# A nanobody against a Sphingobacteriaceae glutaredoxin

The surface this nanobody covers on the glutaredoxin runs from a cysteine-bearing loop, across neighboring loops, to one face of a helix. All the structures are modeled, so every effect on binding is a prediction, not a measurement.

Target: MKRKIEIFTAGCPVCAPVIEMVKSLTCENCDVQIYNLAEQSDPEIYVDKLKEYKITSLPAVVVNGIAIPNSEEGITKEKLVSAGIGQLF

Starting nanobody: QVQLVESGGGLVQAGGSLRLSCAASGITLSDIWTGWYRQAPGKERELVAGIEGGDVSTYYADSVKGRFTISRDNAKNTVYLQMNSLKPEDTAVYYCAALDLSGNAELYWGQGTQVTVSS

Modelled complex:
């Protein structure tokens, strides 16, 4: 019954708006984990997750194991809501 | 095959400067994330500076902000780390790393270059 939300960043300035957008939509039943490349003493674990989710650009948001499309307009509030973020179970 | 080759390390007195170079072959750095890690004896590896492909956004660890500058020369397919105001605490092996997301994600490493800062 928890929505698992994983955010992948590289510490860049453009990543903060995406993190804040996700936080503004989350609820107490949401489990948000942020993976910042800059904070990884073993970046191979971070890369393994990128391979698992087939991530091709950063920043990236993954909801329940499914990466949000990041083409054209990037990560938007509409895409996050369509993936179920901010919705009641 | 992908190869990253670091150079520019050496022995320098505190307060001095060094410029590290990371020359790449088999991969084009202009579109990918590149970074400099360092590892001192008995410590975990840490990311010191990073530069994004494309819009050239940069990251610096708090311990090096204002002293180190990462840059990329696309024509030479080379990433640099300019290290100024060096401190003994900066002594480490410095590694270049590149994260290629264009296919399946791959992280490539150089063999490292020693930087030693004497007091």
């Amino acid at each position: 019954m928890k929505r698992k939300i994983e955010i992948f960043t590289a510490g860049c300035p453009v990543c903060a708006p995406v993190i804040e957008m996700v936080k503004s939509l989350t609820c107490e039943n949401c489990d948000v984990q942020i993976y910042n490349l800059a904070e990884q003493s073993d970046p191979e674990i971070y890369v393994d997750k990128l391979k698992e989710y087939k991530i091709t650009s950063l920043p990236a948001v993954v909801v329940n194991g499914i990466a949000i499309p990041n083409s054209e307009e990037g990560i938007t509030k509409e895409k996050l809501v369509s993936a179920g973020i901010g919705q009641l179970f | 095959q992908v190869q990253l080759v670091e150079s520019g390390g050496g022995l320098v007195q505190a307060g001095g400067s060094l410029r590290l170079s990371c020359a790449a072959s088999g991969i084009t750095l202009s579109d990918i994330w590149t970074g400099w890690y360092r590892q001192a004896p008995g410590k975990e590896r840490e990311l010191v500076a990073g530069i994004e492909g494309g819009d050239v956004s940069t990251y610096y660890a708090d311990s090096v902000k204002g002293r180190f500058t990462i840059s990329r020369d696309n024509a030479k397919n080379t990433v640099y780390l300019q290290m100024n105001s060096l401190k003994p605490e900066d002594t480490a092996v410095y590694y270049c790393a590149a994260l290629d997301l264009s296919g399946n994600a791959e992280l490539y490493w150089g063999q490292g270059t020693q930087v030693t800062v004497s007091s």

Numbering is sequential along each chain, with no antibody scheme applied. The nanobody's CDR2 faces the target's G11 and C12, while CDR3 lies along the helix at P43, V47, L50 and K51 and reaches the loop from T56 to L58. Each mutant is built on the best design so far, the working design.

## N to F at position 104, A to E at 105, E to D at 106

In CDR3, N104 has no steady partner, A105 rests on the target's L50, and E106 forms a salt bridge with its K51. As a result of these substitutions, predicted affinity decreases. The mutant has no reliable pose, so we can only suspect that a charge beside the target's leucine, or a shorter reach toward its lysine, is costly.

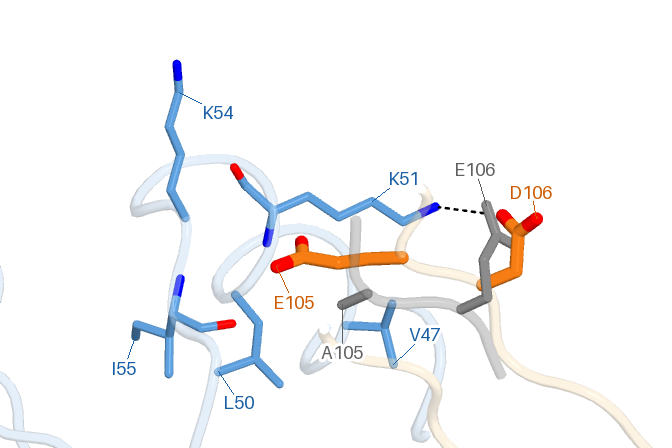
A to E at 105 and E to D at 106, with old side chains gray, new ones orange, and target residues including L50 and K51 blue. Each close-up shows one of several predicted models, with close polar atoms joined by dashes; the discussion ignores those that don't recur across predictions.

## I to V at position 32, E to L at 52, L to F at 107

I32 in CDR1 has no stable contact, E52 in CDR2 lies against the target's C12, and L107 in CDR3 covers its P43 and V47. In terms of predicted binding, this mutant is an improvement, and it becomes the working design.

L52 and F107 inherit the same partners, and V32 still has none. The binder's S57 gains target V14 and its Y59 gains C12, while Y37's contact, W109's hydrogen bond and E106's salt bridge disappear. Leucine beside cysteine and a ring over proline and valine plausibly suit these nonpolar patches, though the credit cannot be divided.

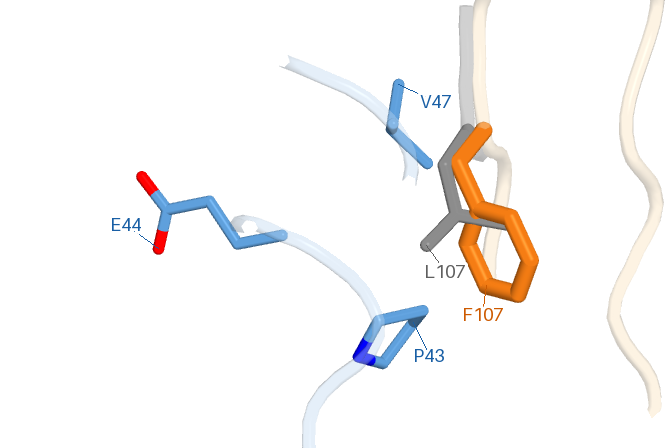
L to F at 107, with target P43, E44 and V47.

## S to Y at position 30, T to P at 58

S30 in CDR1 makes no lasting contact, and T58 in CDR2 only grazes the target's C12 and P13. Carrying these substitutions, the binder is predicted to bind better, and both are carried forward.

Neither new residue gains a partner, but the binder's L52 now reaches target L58, and the binder's S57 shifts from V14 to P13. Proline restricts the backbone and may settle CDR2, although a contribution from Y30 remains possible.

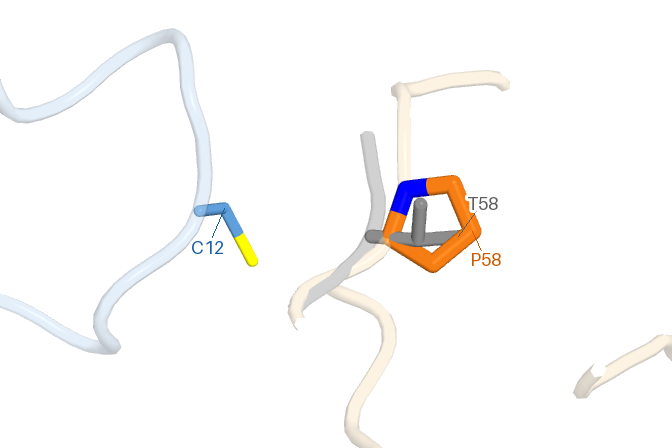
T to P at 58, with target C12.

## V to A at position 56, Y to D at 59

In CDR2, V56 has no regular partner, while Y59 spans the target's G11, C12 and A38. This mutant's predicted affinity decreases. A56 also sits free, and D59 keeps only G11. A short, charged side chain is probably a poor replacement for a ring covering those small residues.

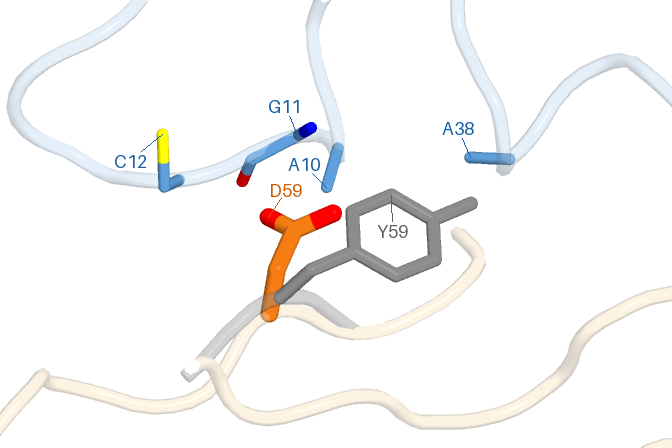
Y to D at 59, with target G11, C12 and A38.

## S to I at position 57, Y to N at 59, L to F at 101

The binder's S57 touches target P13, Y59 covers G11, C12 and A38, and L101 in CDR3 lies along target T56, S57 and L58. Versus the working design, this mutant is expected to bind far worse.

I57 stays on P13. N59 hydrogen-bonds to the backbone of target A10 but gives up A38, and F101 trades target S57 for L50 and I55. The new contacts may not compensate for the lost fit.

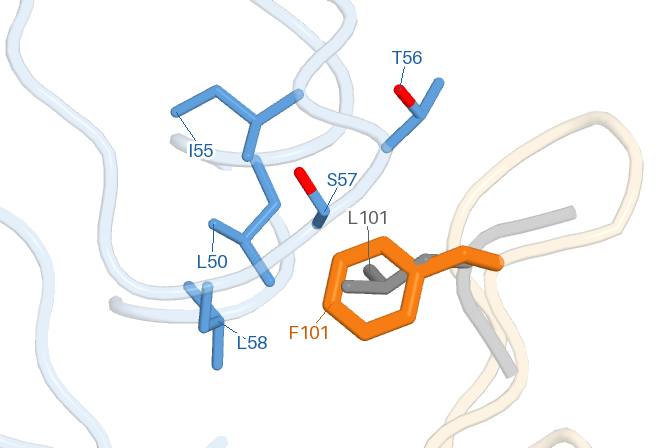
L to F at 101, with target L50, I55, T56, S57 and L58.

## V to W at position 56, P to Y at 58, Y to T at 59

Within CDR2, V56 is unengaged, P58 brushes the target's C12 and P13, and Y59 bridges G11, C12 and A38. With these substitutions, computed affinity falls sharply.

Neither new ring finds appreciable contact. T59 retains only G11, with a hydrogen bond to its backbone, and the binder's S57 slips back to V14. Losing both the tyrosine's coverage and the proline's restraint is a plausible cause.

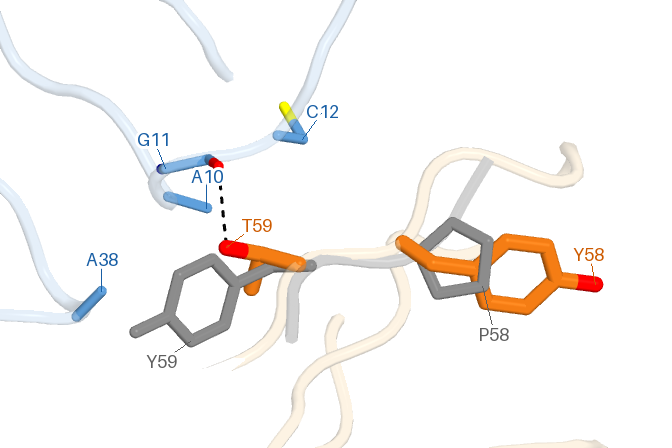
Y to T at 59 and P to Y at 58, with target G11, C12 and A38.

## S to I at position 57, A to Q at 105

The binder's S57 sits on target P13, and A105 on target L50. For predicted binding, this pair is a step backward.

I57 keeps P13. Q105 hydrogen-bonds to the backbone of target L50 and I55 and leans on K51, and E106 recovers its salt bridge. These gains do not explain the decline, though burying polar groups carries a cost in lost hydration.

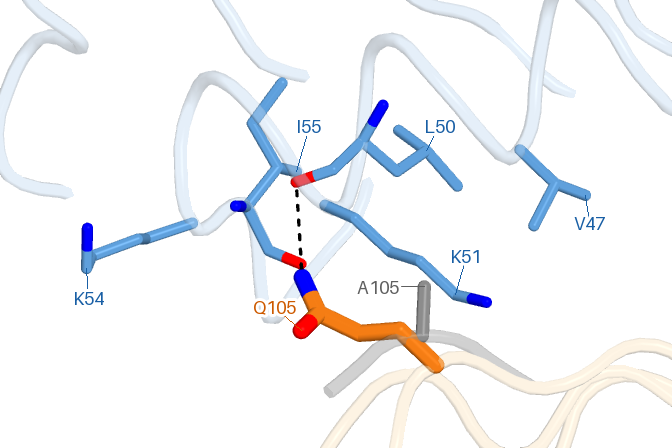
A to Q at 105, with target L50, K51 and I55.

## L to R at position 99, L to Y at 101, F to L at 107

In CDR3, L99 meets target L50, L101 target T56 to L58, and F107 target P43 and V47. Carrying these substitutions, the binder is predicted to bind much worse, with no dependable pose. Leucine at 107 was tolerated in the starting design, so suspicion leans toward the arginine and tyrosine replacing nonpolar packing.

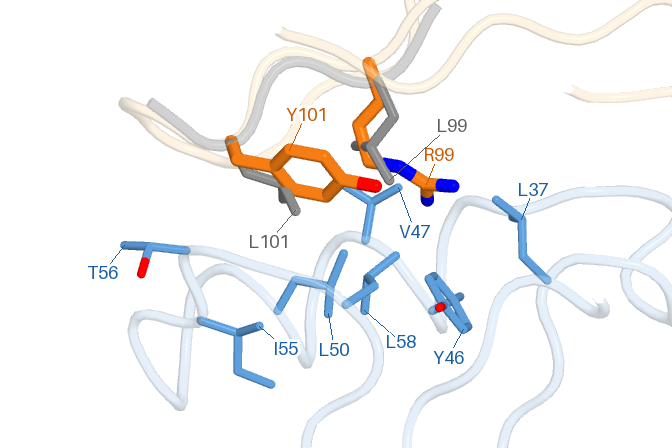
L to Y at 101 and L to R at 99, overlaid on the working design's pose, with target L50, T56 and L58.

## L to V at position 52, Y to N at 59, L to I at 99

L52 reaches the target's A10, C12 and L58, Y59 its G11, C12 and A38, and L99 its L50. The mutant's modeled affinity drops steeply, and its placement is uncertain. Both leucine replacements stay hydrophobic but branch nearer the backbone, so shape may matter, though losing Y59 could be enough.

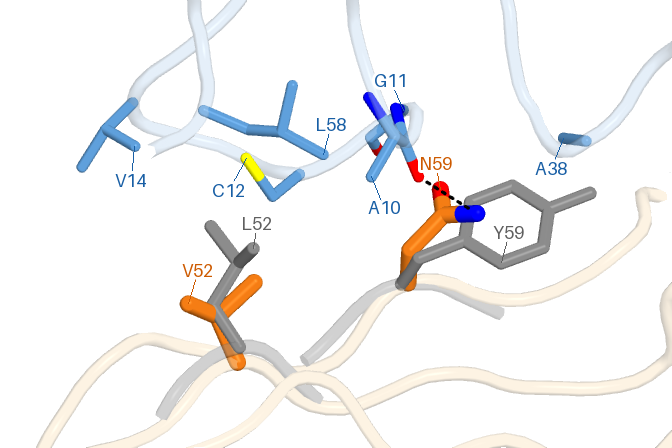
Y to N at 59 and L to V at 52, with target A10, C12, A38 and L58.

## S to F at position 57, L to T at 99

The binder's S57 contacts target P13, and L99 target L50. Against the working design, this mutant is expected to bind far more weakly. No convincing pose emerges. Threonine may be too short and polar for the helix face, or phenylalanine too bulky beside P13.

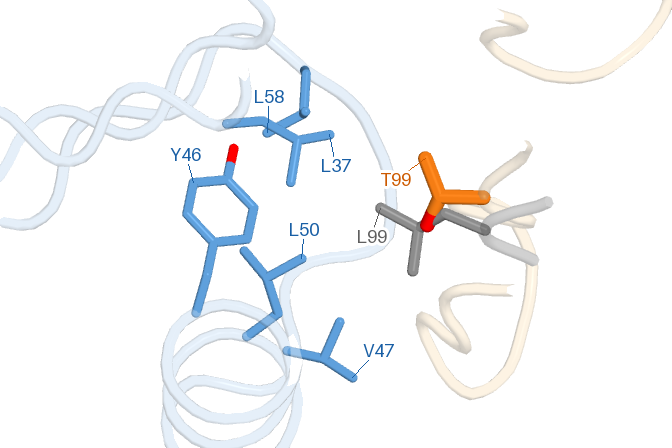
L to T at 99, with target L37, V47 and L50.

## G to F at position 50, Y to W at 59

The binder's G50, in CDR2, scarcely meets target C12, while Y59 lies over G11, C12 and A38. These substitutions bring a large decrease in predicted affinity.

F50 takes up target A10 and G11, and W59 holds only A38. The E106 salt bridge returns, but the binder's L52 loses target L58 and its S57 loses P13. Two large rings probably crowd CDR2 out of position.

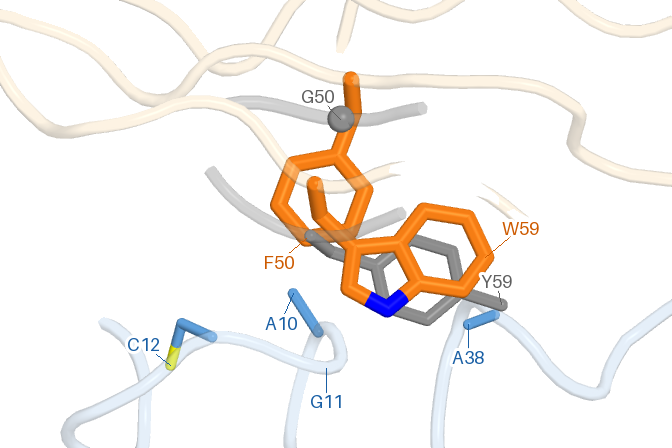
Y to W at 59 and G to F at 50, with target A10, G11 and A38.

## W to M at position 33, L to V at 99, L to A at 101

W33 in CDR1 rests against target L37, L99 against L50, and L101 against T56 to L58. In modeled binding, this is a long step backward, and the complex cannot be placed with confidence. All three side chains shrink, which probably leaves the hydrophobic center underfilled.

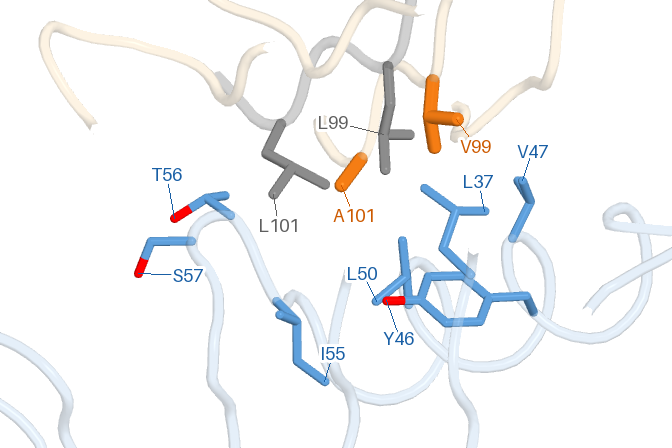
L to A at 101 and L to V at 99, with target L37, L50 and T56.

## W to E at position 33, S to P at 57, A to L at 105

The binder's W33, S57 and A105 touch target L37, P13 and L50, respectively. With these replacements, the binder is predicted to bind far worse, and its pose is unresolved. A carboxylate facing target L37 is one suspect, but proline could also distort CDR2, and leucine could crowd the helix.

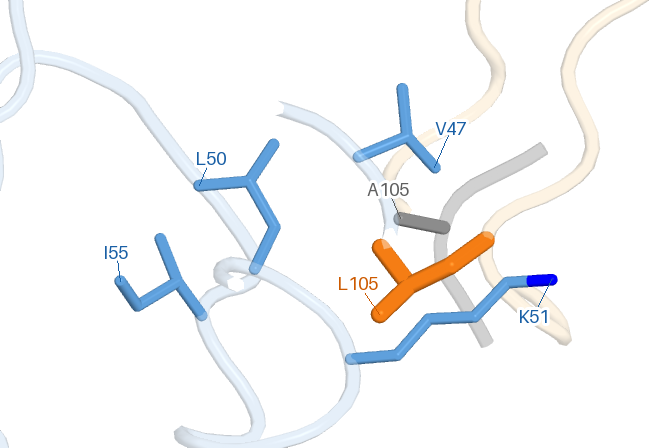
A to L at 105, with target V47, L50 and K51.

## L to F at position 52, Y to R at 59, A to T at 105

L52 contacts the target's A10, C12 and L58, Y59 its G11, C12 and A38, and A105 its L50. This mutant's expected affinity is greatly reduced. F52 keeps all the leucine's partners and T105 adds K51, but R59 holds only G11. Lost coverage at 59 is the most visible explanation, although it is not isolated.

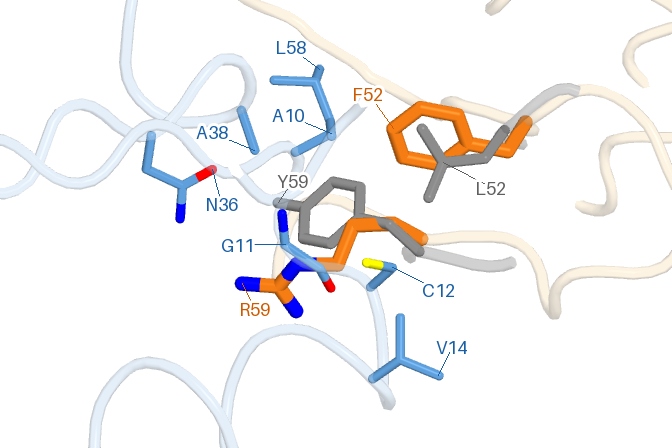
Y to R at 59 and L to F at 52, with target G11, C12, A38 and L58.

## P to V at position 58, L to Y at 99

P58 skims the target's C12 and P13, and L99 presses on its L50. Versus the working design, the mutant is predicted to bind much worse, without a trustworthy pose. Tyrosine may not fit the leucine's space, and CDR2 loses its proline as well.

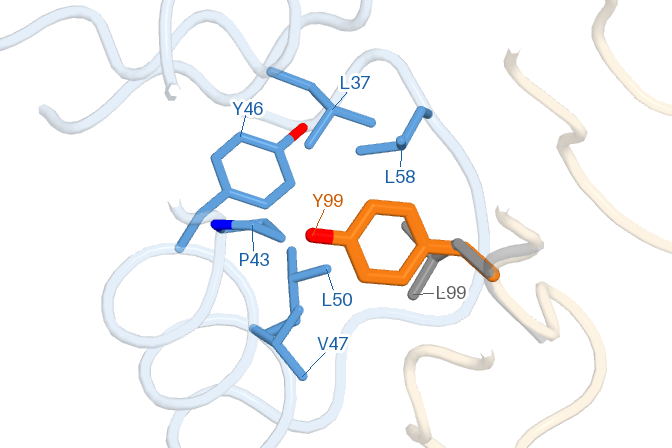
L to Y at 99, overlaid on the working design's pose, with target L37, V47 and L50.

## P to T at position 58, F to M at 107

P58 lightly touches the target's C12 and P13, and F107 covers its P43 and V47. As a result of these substitutions, computed affinity decreases.

Both new residues keep those partners. However, the binder's L52 loses target L58, and its S57 leaves P13 for C12 and V14. This largely reverses the shift seen when proline arrived, supporting a role in shaping CDR2, though flexible methionine may also pack less well than the ring.

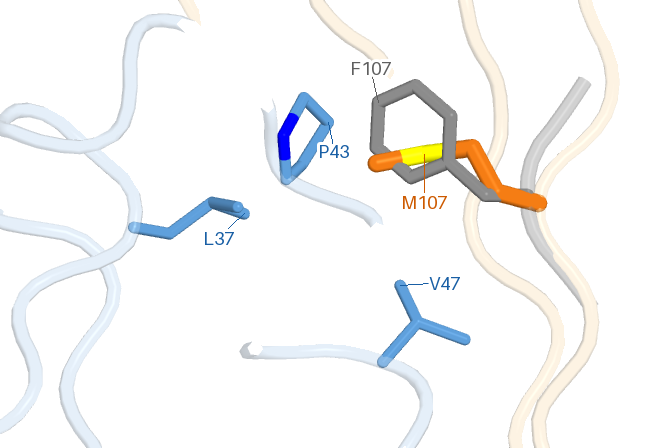
F to M at 107, with target L37, P43 and V47.

## What this target wants

The best design overall carries S to Y at position 30, I to V at 32, E to L at 52, T to P at 58 and L to F at 107. It is predicted to bind far better than the start, with moderate confidence in the interface.

Final nanobody: QVQLVESGGGLVQAGGSLRLSCAASGITLYDVWTGWYRQAPGKERELVAGILGGDVSPYYADSVKGRFTISRDNAKNTVYLQMNSLKPEDTAVYYCAALDLSGNAEFYWGQGTQVTVSS

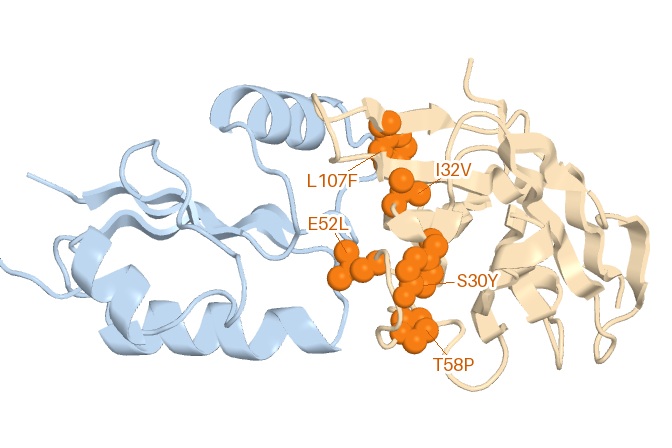
The final complex, with the target pale blue, the binder pale orange, and side chains that differ from the start as orange spheres.

The predictions favor closely fitted, mostly nonpolar packing. Around the target's C12, that means leucine at binder position 52, tyrosine at 59 reaching across to target A38, small residues at 50 and 57, and proline at 58. In the center, they favor W33 on target L37 and leucine at 101 along target T56 to L58. On the helix, they favor leucine at 99 and alanine at 105 against target L50, and phenylalanine at 107 over target P43 and V47. The framework's E44, L47 and W109 complete the edge at target S41, A38 and P43.

Since substitutions always come in groups, these preferences are inferences. Still, every mutant replacing Y59 or L99 has weaker predicted binding, and all those replacing L99 lack a reliable pose. The models argue against putting charge or extra bulk into these snug sites, and against trading their packing for hydrogen bonds or the salt bridge to target K51.